Designing a minibinder against a DUF4440 domain-containing protein

A phenylalanine on one strand of the target, a DUF4440 domain-containing protein from Cyanophyceae, sits cupped by the helices of a 63-residue minibinder.

Target sequence: MTLTQTHSNSTQVSALQAEPLVERYFTSFNAGDFDATAALFAADGTLNPPFESPIVGNAAIARYLKAEAEGMQAYPESLEVEKLDAGCRRVVVKGRVKAIVFKVNVAWIFEINENEQIYFVRVKLLASMQELLTLRS

Starting binder: SREEFIREAREFLARNPELVRRVYEELIREAGGADAERLRRMQEGPSEPWEYYFILEEVKALQ

That residue, target Phe102, belongs to a nonpolar surface that includes Phe51, Val104, Leu132 and Leu133. Binder helix 4 lies across this surface, supported by the other helices. All structures and binding outcomes here are computed, not measured. Each trial mutates the running best, initially the starting binder.

1. Problem: Which is predicted to bind more tightly, the E57L variant or the running best? Solution: The variant, so E57L is carried forward. On helix 4, both Glu57 and Leu57 touch target Val104 and Leu132. Leucine probably suits these nonpolar neighbours better than a charge does, although binder Leu27 loses target Val101 and binder Lys60 loses its hydrogen bond to the target backbone.

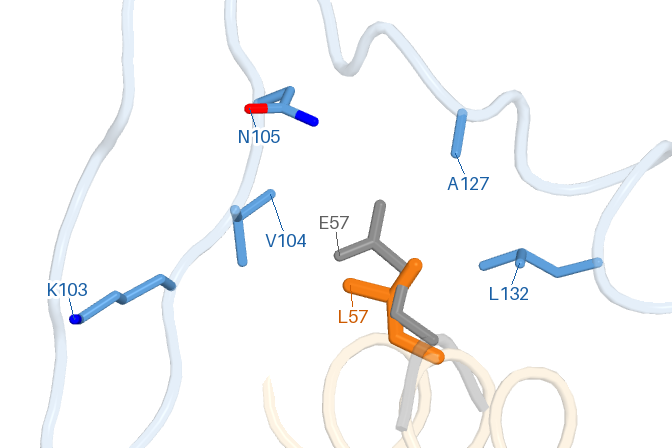
E57L, with the old side chain gray, the new one orange, and target residues including Val104 and Leu132 blue. Dashes in these pictures mark polar contacts in a single prediction; the discussion ignores those that don't recur across predictions.

2. Problem: Is R38E+E58I expected to outperform the running best? Solution: No, it falls far short. Arg38 on helix 3 rests against target Ile100, and Glu58 on helix 4 against target Phe102. The variant cannot be placed reliably, and neither mutation can be blamed alone.

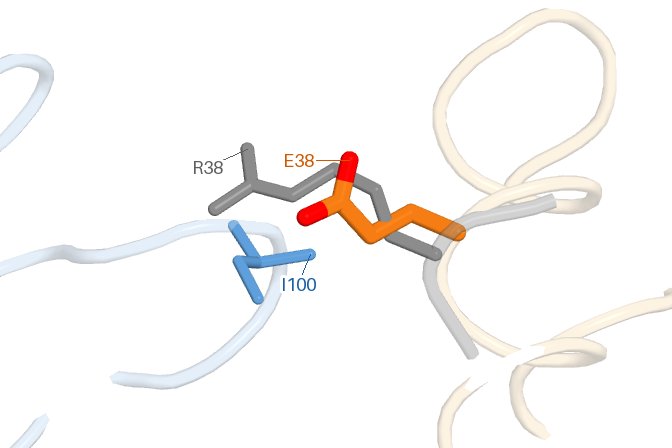
R38E beside target Ile100, with the variant laid onto the earlier pose.

3. Problem: What does D35M+L57F do to predicted binding? Solution: It weakens it greatly. Asp35 on helix 3 meets target Ile100, while binder Leu57 meets target Val104 and Leu132. Phenylalanine might crowd that spot, but the paired mutation and an uncertain binding position leave the cause open.

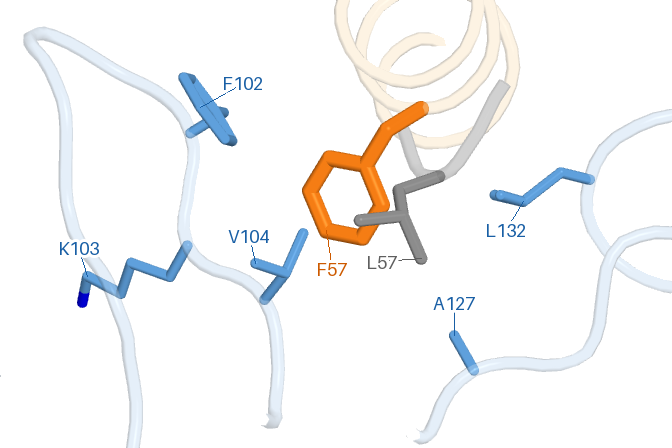
L57F near target Phe102, Val104 and Leu132.

4. Problem: Is modelled binding gained or reduced with L39F+K60F? Solution: Sharply reduced. Leu39 on helix 3 touches target Phe102, and Lys60 on helix 4 touches target Leu132. Rigid rings may fit poorly at either place, but there is no dependable complex to inspect.

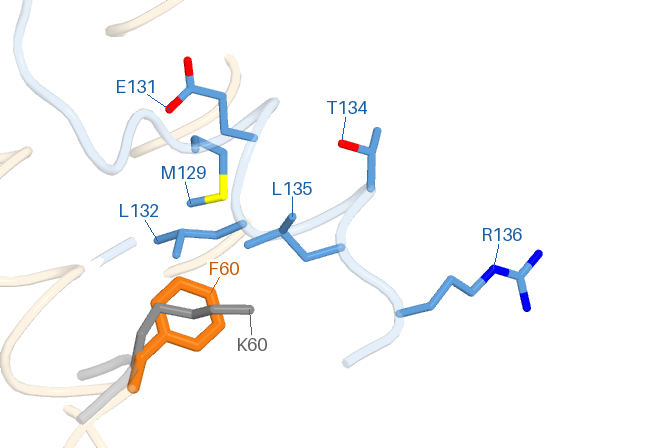
K60F near target Glu131, Leu132 and Leu135.

5. Problem: Is D35E likely to hurt the interaction? Solution: Yes, it is predicted to bind less well. Binder Asp35 lies against target Ile100, and glutamate keeps its charge while adding length. The variant's placement is uncertain, so contacts do not explain the decline.

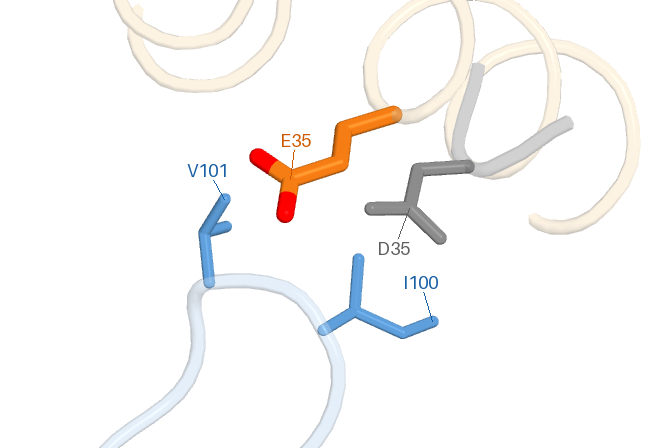
D35E beside target Ile100 and Val101.

6. Problem: Which has the tighter computed binding, F12E+Y53R or the running best? Solution: The running best, by far. Phe12 on helix 1 covers target Leu133 and Leu135. Tyr53 on helix 4 nestles among target Phe51, Val104, Leu125 and Leu132 and hydrogen-bonds to the backbone of Ala127. The variant finds no convincing fit, plausibly because charges replace rings in nonpolar surroundings.

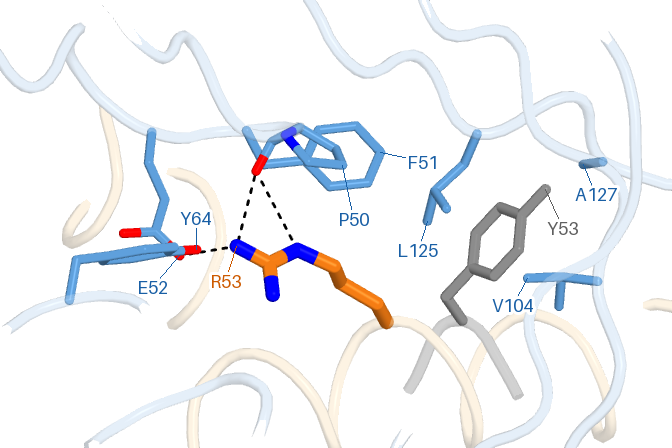
Y53R among target Phe51, Val104, Leu125 and Ala127.

7. Problem: Is D35I predicted to outperform the running best? Solution: No, the two are on par, and Asp35 stays. Where the aspartate leans on target Ile100, isoleucine only grazes Ile100 and Val101, perhaps too lightly for its nonpolar character to help.

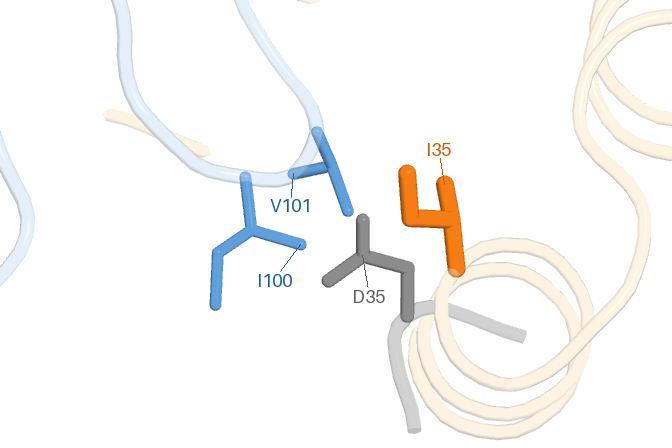
D35I beside target Ile100 and Val101.

8. Problem: What does E48S+K60R do to modelled binding? Solution: It strengthens it greatly, and both mutations are kept. Glu48, in a binder loop, sits near the like charge of target Glu68, which neutral Ser48 merely brushes. Binder Arg60 retains target Leu132, hydrogen-bonds to its backbone and reaches Leu135. Binder Arg2 also gains a salt bridge to target Glu68 and a backbone hydrogen bond with Phe51. Relieved repulsion and new bonds may both contribute.

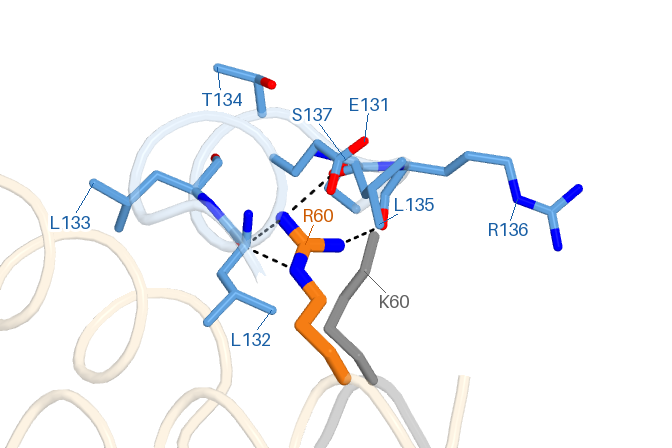
K60R alongside target Glu131 through Ser137.

9. Problem: Is predicted binding gained or reduced with Y53P? Solution: Heavily reduced, with no trustworthy placement. Proline removes the ring that spans target Phe51, Val104, Leu125, Met129 and Leu132, along with the hydroxyl available to Ala127. It may also distort helix 4.

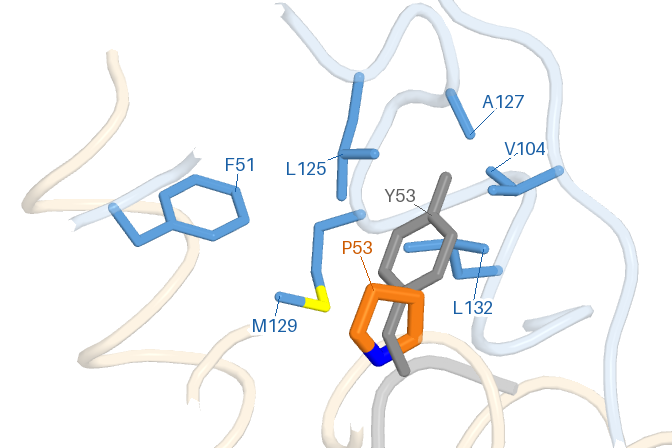
Y53P among target Phe51, Val104, Ala127 and Leu132.

10. Problem: Is R38A+L56A likely to hurt the interaction? Solution: No, it is predicted to help, and both mutations are carried forward. Binder Ala38 still touches target Ile100. On helix 4, Ala56 keeps target Leu132 but gives up Leu133, which also leaves binder Glu8, meets binder Ala9 and accepts a backbone hydrogen bond from binder Arg15. The trimming may let helix 1 settle differently, though neither mutation is tested alone.

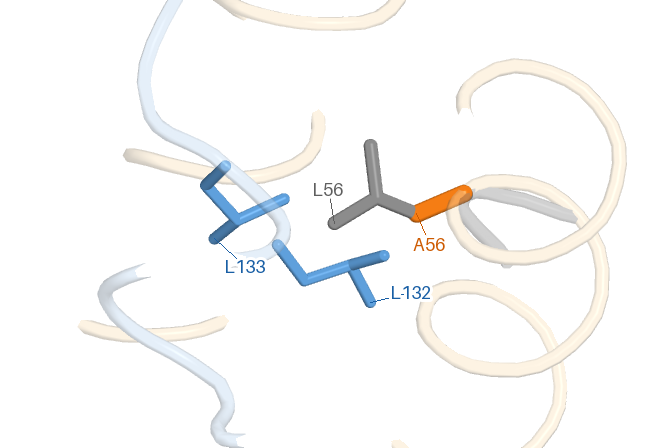
L56A beside target Leu132 and Leu133.

11. Problem: Which is expected to bind more tightly, I55V or the running best? Solution: The running best, by a wide margin. Ile55 on helix 4 presses against target Phe102. Valine is a carbon shorter and may leave a gap, although the modelled complex is too uncertain to confirm this.

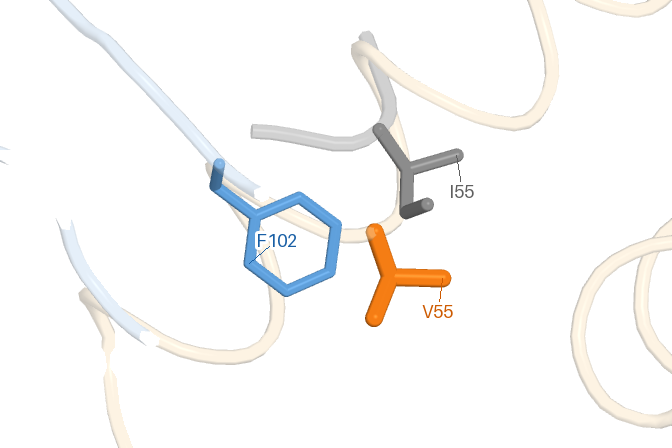
I55V beside target Phe102.

12. Problem: Does D35E, made on the present running best, outperform it? Solution: No, predicted binding is about equal, so Asp35 remains. Both side chains touch target Ile100 and Val101. Glu35 adds a salt bridge to target Lys98, perhaps offset by binder Arg15 losing its bond to target Leu133. The contrast with trial 5 suggests that this mutation's effect depends on the surrounding design.

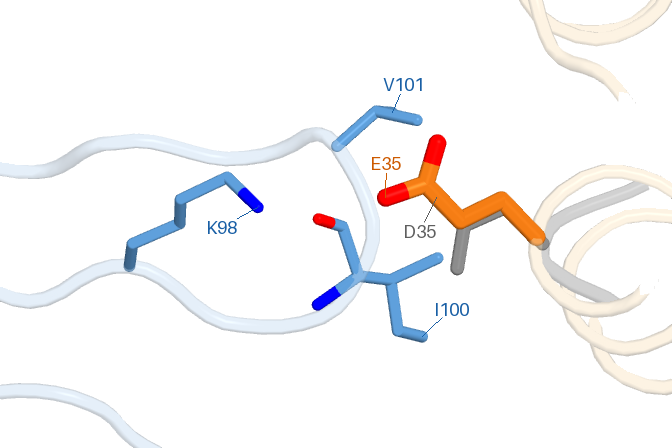
D35E near target Lys98, Ile100 and Val101.

13. Problem: What does E58W do to computed binding? Solution: It weakens it. Binder Trp58 touches target Phe102 just as Glu58 does, while binder Arg15 loses its bond to target Leu133. The large ring apparently adds bulk without finding new partners.

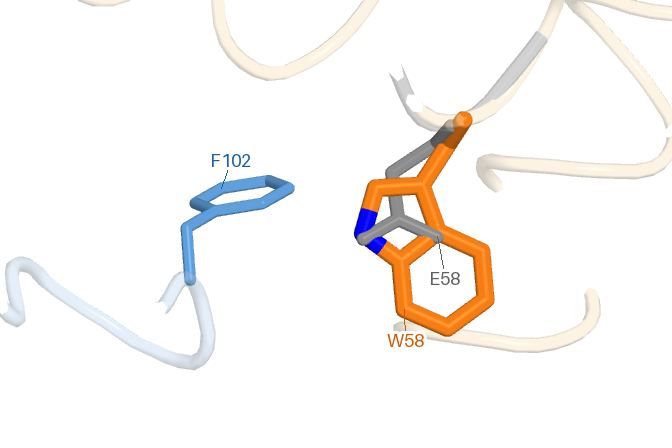
E58W beside target Phe102.

14. Problem: Is predicted binding gained or reduced with F5H? Solution: Greatly reduced. Phe5 on helix 1 bridges target Phe51, Met129 and Leu133. His5 loses Leu133, as do binder Ala9 and Arg15. The smaller, more polar ring seems a poor match for this greasy patch.

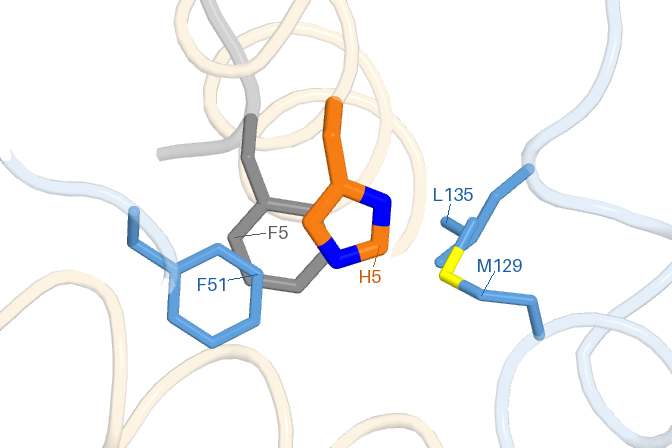
F5H near target Phe51, Met129 and Leu135, with the old binder laid onto the new pose.

15. Problem: Is A56Y likely to hurt the interaction? Solution: Yes, the predicted loss is large. Binder Ala56 touches target Leu132, whereas Tyr56 finds no consistent partner. Binder Ser48 gains a hydrogen bond to target Glu68, but binder Arg2 loses its salt bridge there, and binder Phe5 loses target Met129 and Leu133. The bulky ring probably shifts the binder.

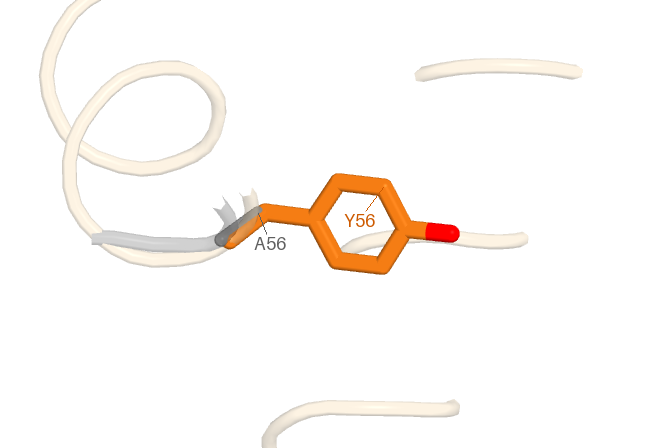
A56Y, with the old binder laid onto the new pose and no target residue near enough to draw.

16. Problem: Which is modelled as the tighter binder, P49L+R60K or the running best? Solution: The running best, by a long way. Binder Pro49 begins helix 4 against target Phe51, and binder Arg60 now hydrogen-bonds to the backbones of target Glu131 and Thr134. Losing proline's rigidity or arginine's broad bonding group could matter, but the variant's position is unresolved.

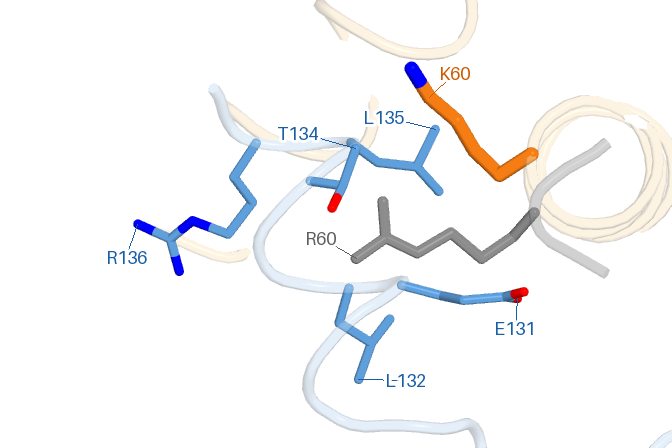
R60K near target Glu131, Leu132 and Thr134.

17. Problem: Is A38L+L57Y expected to outperform the running best? Solution: No, it does far worse. Binder Leu38 keeps target Ile100, and binder Tyr57 adds target Ala127 to Val104 and Leu132. Target Val101 trades binder Asp35 for Leu27, and binder Arg15 loses its bond to target Leu133. Crowding at position 57 would agree with trial 3, but both trials include another mutation.

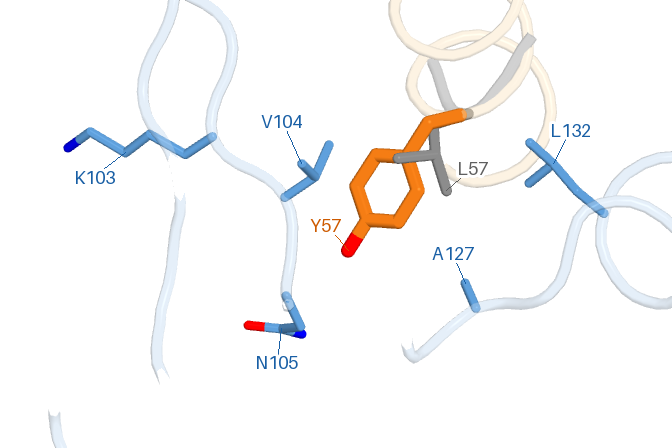
L57Y near target Val104, Ala127 and Leu132.

The best design overall carries R38A+E48S+L56A+E57L+K60R. It has a confidently modelled interface and is predicted to bind far better than the starting binder.

Final binder: SREEFIREAREFLARNPELVRRVYEELIREAGGADAEALRRMQEGPSSPWEYYFIALEVRALQ

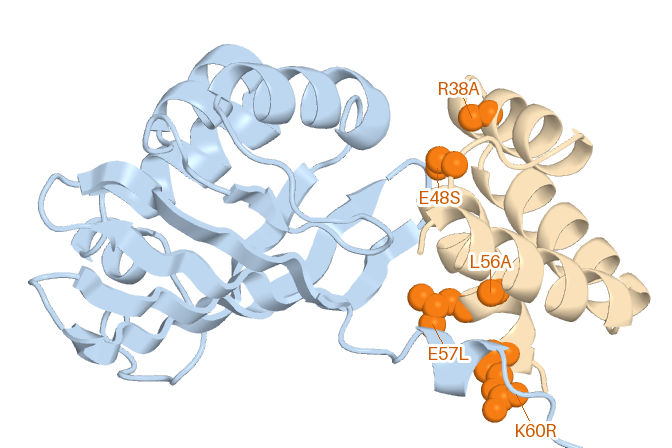
The final complex, with the target pale blue, the binder pale orange and the side chains that differ from the start as orange spheres.

The predictions favor a closely fitted nonpolar core on binder helix 4. Tyr53 lies between target Phe51, Val104 and Leu132 and bonds to the Ala127 backbone, flanked by binder Trp50 and Phe54, which no trial varies. Isoleucine is favored at binder position 55 against target Phe102, leucine at 57 against target Val104 and Leu132, and phenylalanine at 5 across target Phe51, Met129 and Leu133.

Around that core, the predictions favor a neutral residue at binder position 48 near target Glu68, arginine at 60 to reach the target backbone, and alanine at 38 and 56, although these gains come from paired mutations. Nothing tried at 35 improves on aspartate. They disfavor shortening Ile55, making position 5 polar, replacing Tyr53, and placing large aromatic rings at 56, 58 and probably 57.